# Side-chain swaps in a minibinder against an actinomycete polyketide synthase

The target is a polyketide synthase from Actinomycetes, or one domain of it.

Target sequence: MISETGTAPTADEIRRWLTERIAFYVDLPIERIDPDRKLTELGLDSIYVLTMCGDIEDRLGVVVDAAMVWDHPTVGALAGRLAEDVAEQR

Starting binder: SAFERAVDRHVRKKARILREALLLLLLAGATKEELKDVLERAIRLAIGSYREMAERAGVPVGGRQRRDIRYIRRELRKEYREFMREMEELGLIN

All structures and binding effects here are computed estimates that await experimental confirmation.

1. The first candidate applies E20D+A21R+L45F to the starting binder, the initial parent. Binder E20 grazes target L50, A21 rests on target I47, and L45 sits among target F24, Y25, Y48 and T51. The swaps are predicted to be highly detrimental to binding. No reliable complex emerges, perhaps because arginine and phenylalanine crowd sites fitted to smaller side chains.

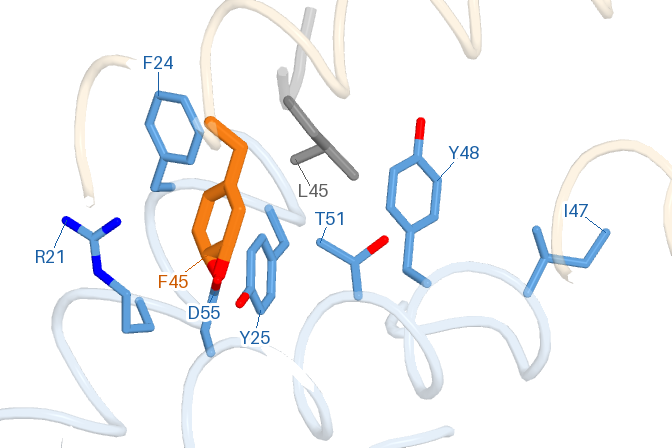
L45F near target F24, Y25, Y48 and T51, with the old side chain gray, the new orange and target residues blue. These views use one predicted model apiece and draw its polar contacts as dashes; the description keeps to bonds found in a majority of the models.

2. I17N+L45W changes binder I17, which lies against target L50, and L45, which meets the target's aromatic cluster. This candidate is predicted to bind far more weakly than the parent. Its placement is uncertain; asparagine may sacrifice a nonpolar contact while tryptophan overfills the cluster.

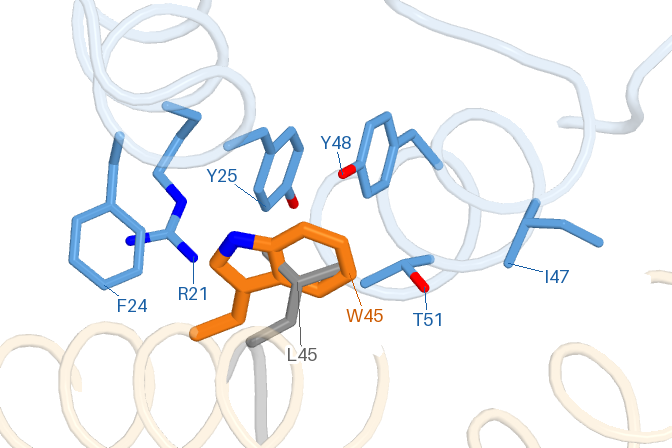
L45W beside target F24, Y25 and Y48.

3. In K13A+R41F+G48L, the original K13 pairs with target D58 and hydrogen-bonds to the target's G54 backbone, R41 pairs with target D45 and leans on Y48, and G48 brushes target F24. If tested, the candidate should come out far behind the parent. It has no dependable pose, plausibly because neither salt bridge can form.

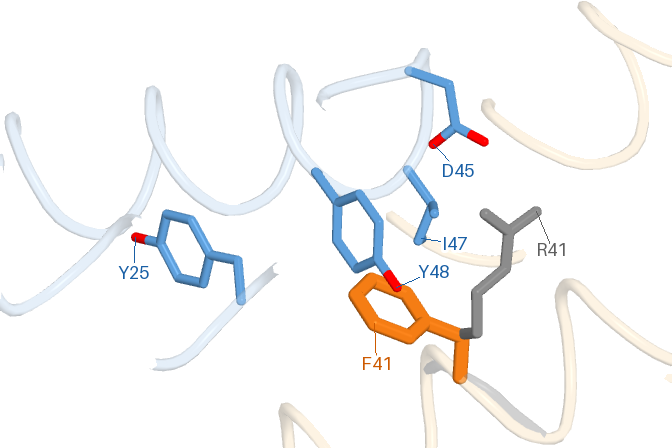
R41F laid onto the parent's pose, near target D45 and Y48.

4. K14S+R41S+R44I replaces K14, at the edge of target T51 and D55; R41, the partner of target D45; and R44, which hydrogen-bonds to the target backbone at F24 and Y25. This binder is expected to bind much less avidly than the parent. No convincing complex results, possibly because serine cannot keep the salt bridge and isoleucine's side chain cannot donate hydrogen bonds.

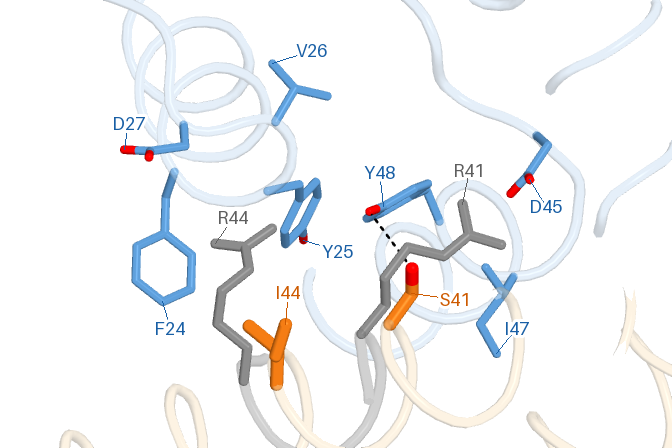
R44I+R41S near target F24, Y25, D45 and Y48.

5. L25D+A42G alters L25 on the binder's first helix, which skims target S46, and A42 on its second, which rests on target I47. In simulations, this variant is predicted to bind far more favorably, and it becomes the parent. Binder D25 hydrogen-bonds to target S46, while G42 keeps only faint contact with target I47. Giving the serine hydroxyl a polar partner may explain the gain, although neither swap is tried alone.

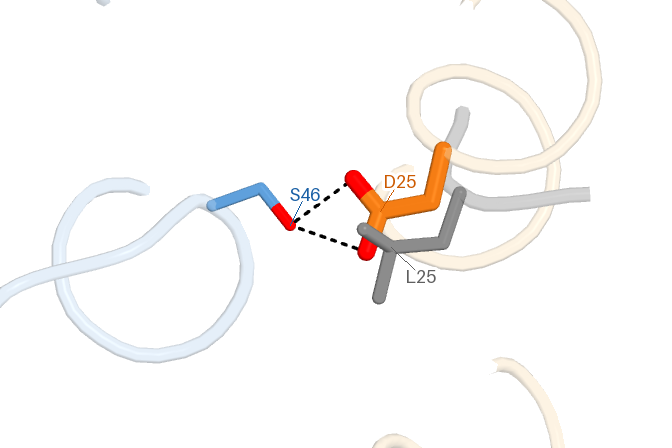
L25D beside target S46.

6. K13Y+I17W+E52R affects the binder's salt bridges from K13 to target D58 and from E52 to target R21, along with I17, now against target L50 and T51. Relative to the new parent, it is expected to harm binding severely. The pose is unresolved. Both charge pairs are forfeited, and the new arginine may repel target R21.

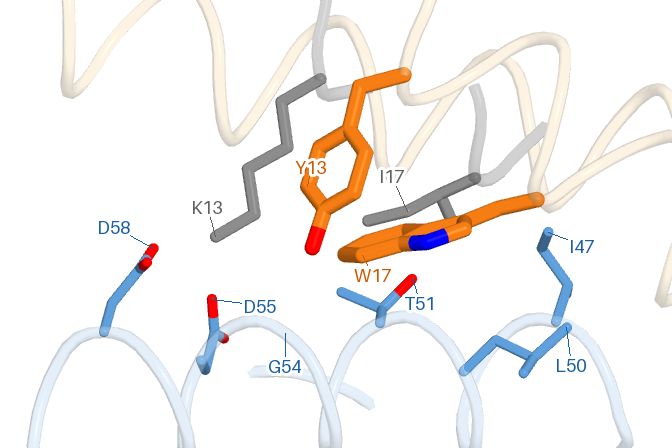
I17W+K13Y near target L50, T51, G54 and D58.

7. V38F+R41H+L45F changes V38, just reaching target I47; R41, paired with target D45; and L45, against target Y25, Y48 and T51. Computed binding is far weaker than the parent's. No clear arrangement appears. Mostly neutral histidine probably substitutes poorly in the salt bridge, and the phenylalanines may add too much bulk.

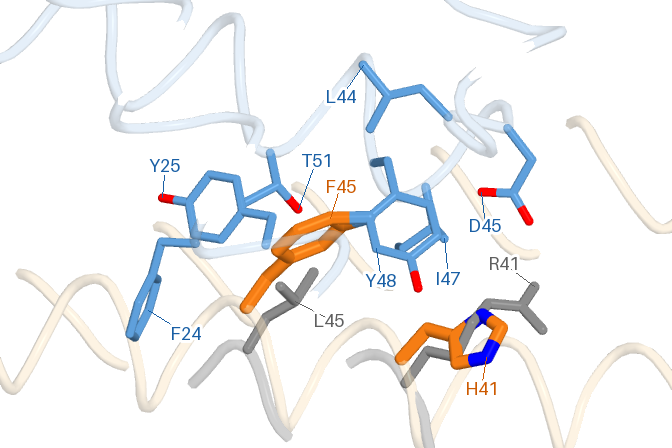
L45F+R41H near target Y25, D45, I47 and Y48.

8. E20R+L24M+L45R replaces E20, which lies on target L50; L24, which only brushes it; and L45 at the aromatic cluster. In a test, this candidate should fall well behind the parent. It cannot be placed reliably. Burying a charge at binder position 45 is a plausible cause, though the other swaps may contribute.

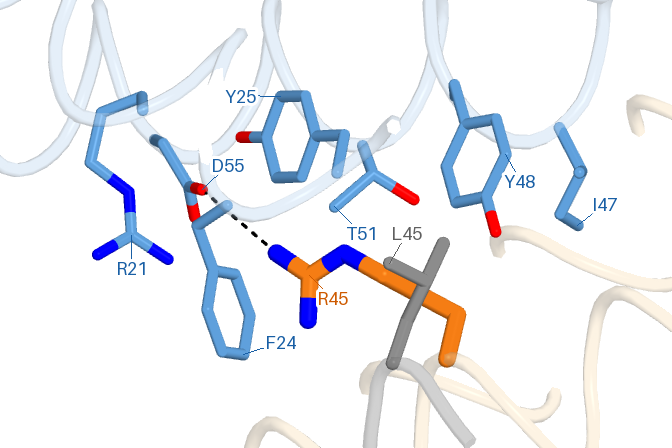
L45R among target F24, Y25, Y48 and T51.

9. K13Y+D25H+E52W exchanges the binder's polar partners for target D58, S46 and R21, respectively. The resulting binder is expected to bind far less avidly than the parent. Its position on the target is undetermined, consistent with rings being poor replacements for complementary charges.

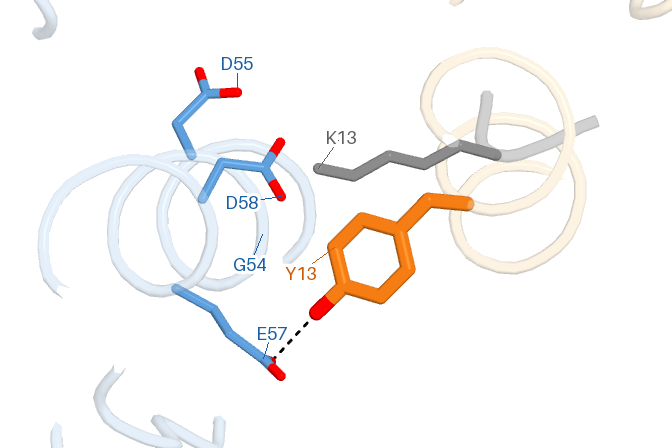
K13Y near target G54, D55 and D58.

10. I17F+E20W+E52D changes binder I17 and E20, both against target L50, and E52, paired with target R21. The variant's modelled binding is much less favorable than the parent's. No trustworthy pose is found. Large rings may crowd target L50, and the shorter aspartate may struggle to reach target R21.

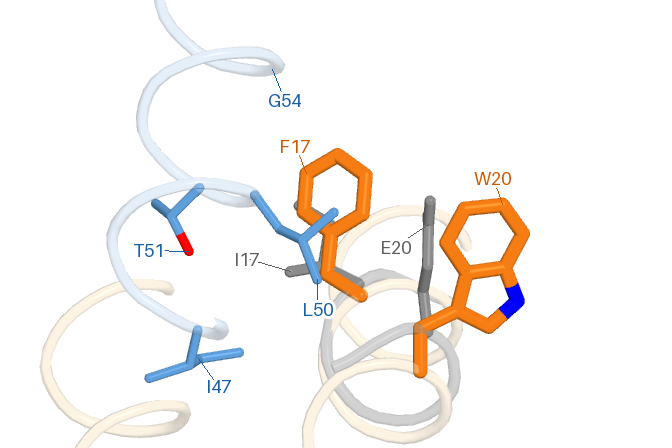
I17F+E20W around target L50 and T51.

11. H10Y+E20A replaces binder H10, which has no lasting target contact, and E20, which rests on target L50. The pair is predicted to be detrimental to binding relative to the parent. Binder Y10 also finds no stable partner, and A20 scarcely reaches target L50. Glutamate's longer carbon chain may therefore supply useful packing, although an indirect effect of H10Y remains possible.

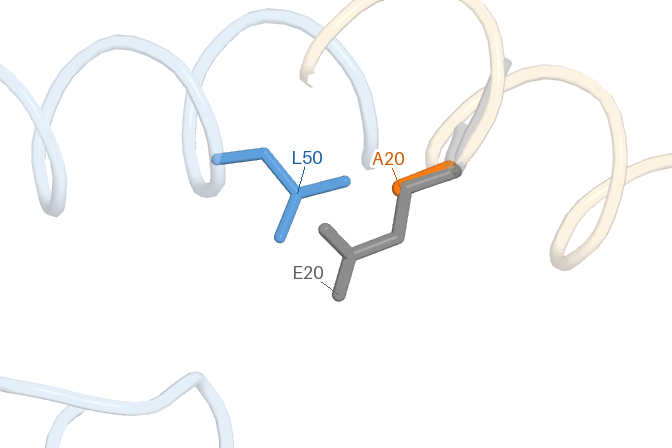
E20A beside target L50.

12. D25L+G42L changes binder D25, hydrogen-bonded to target S46, and G42, in faint contact with target I47. Predicted binding is far weaker than the parent's, with no well-defined complex. Leucine cannot keep the hydrogen bond. Because this candidate differs from the starting binder only by leucine instead of alanine at 42, space there also appears limited.

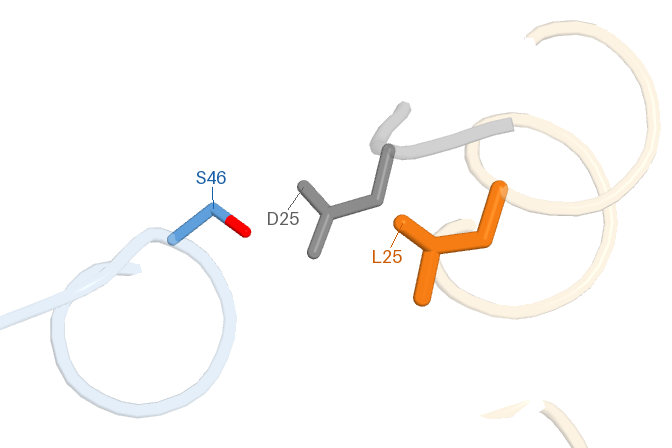
D25L beside target S46.

13. R44K+E52K alters binder R44, which hydrogen-bonds to target Y48 and the Y25 backbone, and E52, the partner of target R21. If tested, it should trail the parent. Binder K44 merely grazes target D27, while K52 lies on target F24 but brings a positive charge near R21. Lost hydrogen bonds and repulsion probably outweigh the added packing.

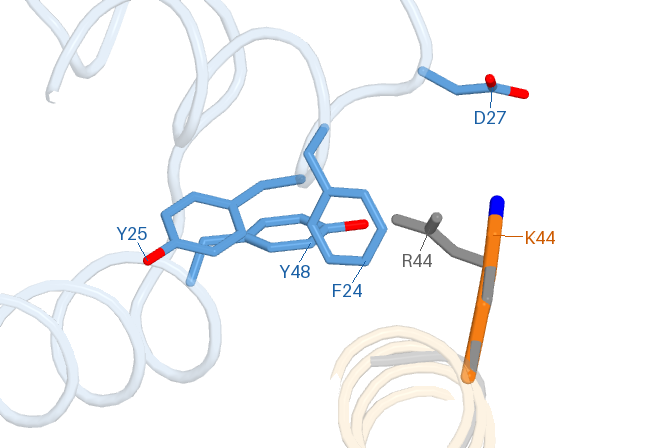
R44K near target Y25, D27 and Y48.

14. R44K+E52K+R70E repeats those swaps on the same parent and adds one at R70, a third-helix residue without persistent target contact. This binder is also expected to bind less avidly than the parent. Both lysines behave as before, and binder E70 does not engage the target, so the added acid apparently cannot offset the local mismatch.

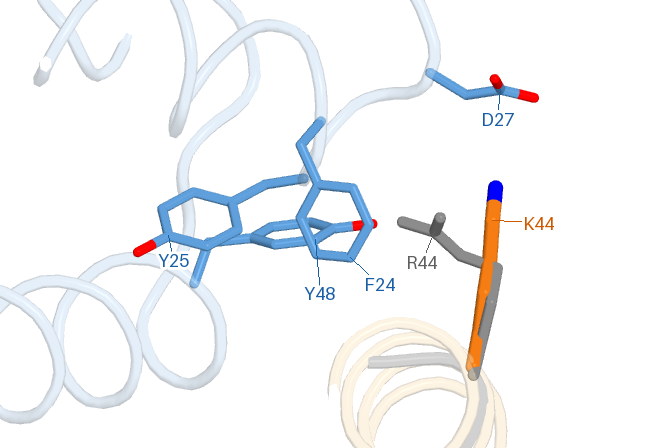
R44K in this candidate, with target F24, Y25, D27 and Y48.

15. L24M+V38T+R41K changes binder L24 and V38, which lightly touch target L50 and I47, respectively, and R41, which engages target D45 and Y48. In simulations, the variant is predicted to bind more favorably, and it becomes the parent. Binder M24 settles against target S46 and L50, K41 keeps arginine's contacts and adds target I47, and T38 remains marginal. Flexible, unbranched chains may fit this surface more closely, but no single swap can be credited.

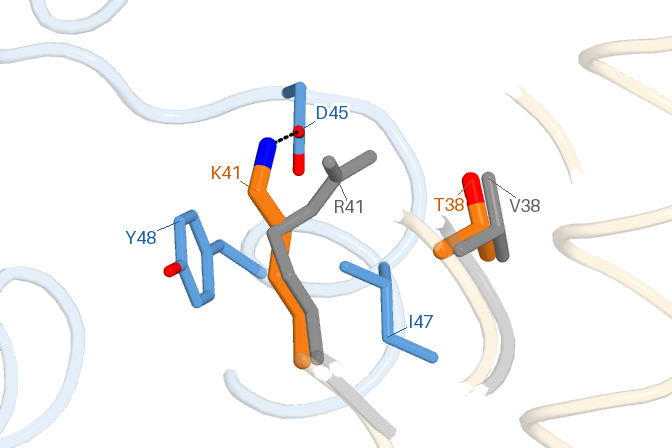
R41K+V38T near target D45, I47 and Y48.

16. K14I+E20D+E52V replaces K14, which skims target T51 and D55; E20, on target L50; and E52, paired with target R21. The swaps are expected to weaken binding relative to the parent. Binder I14 and V52 hold no stable contact, and D20 hardly reaches target L50. Binder T38 gains packing against target I47, but R44 and L45 lose their contacts with target F24. Together, these losses plausibly dominate.

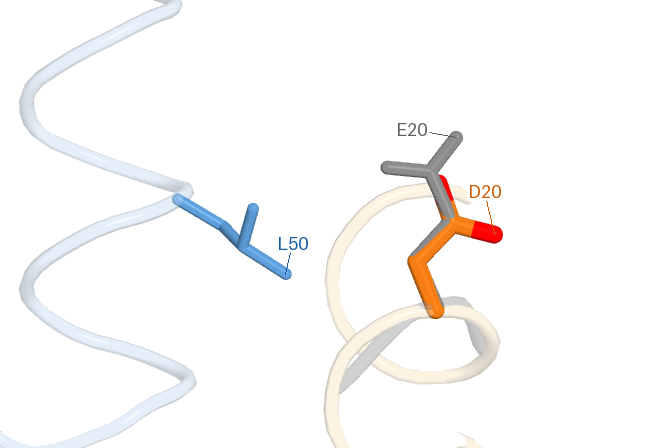
E20D beside target L50.

The best design is candidate 15, which carries L24M+L25D+V38T+R41K+A42G. It is predicted to bind far better than the starting binder, with a confidently modelled interface.

Final binder: SAFERAVDRHVRKKARILREALLMDLLAGATKEELKDTLEKGIRLAIGSYREMAERAGVPVGGRQRRDIRYIRRELRKEYREFMREMEELGLIN

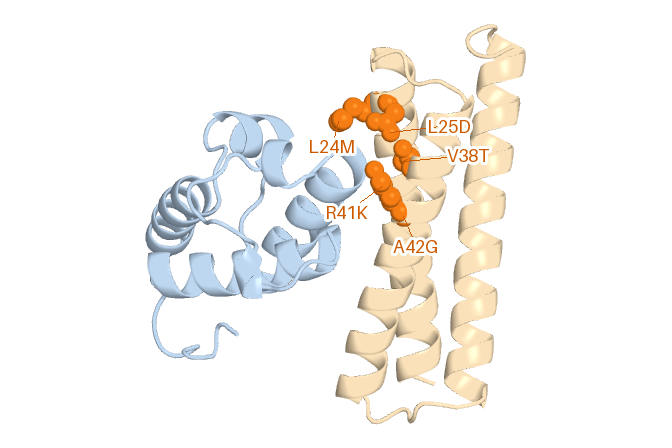
The final complex, with the target pale blue, the binder pale orange and side chains that differ from the start as orange spheres.

The predictions favor a closely fitted nonpolar center flanked by matched polar partners. On the binder's first helix, I17, E20 and M24 cover target L50, and small A21 fits against target S46 and I47. On the second, L45 meets target F24, Y25, Y48 and T51, while position 42 appears best kept small. Around these, the models favor lysines at binder positions 13 and 41 for target D58 and D45, glutamate at 52 for target R21, aspartate at 25 for target S46, and arginine at 44 for target Y48 and the F24 and Y25 backbone.

Because the swaps come in groups, what to avoid is inferred. The predictions disfavor designs with aromatic or charged residues at binder position 45, rings or asparagine at 17, bulk at 21 or 42, or a shortened chain at 20. They also disfavor removing the salt bridges or facing target R21 with a positive charge.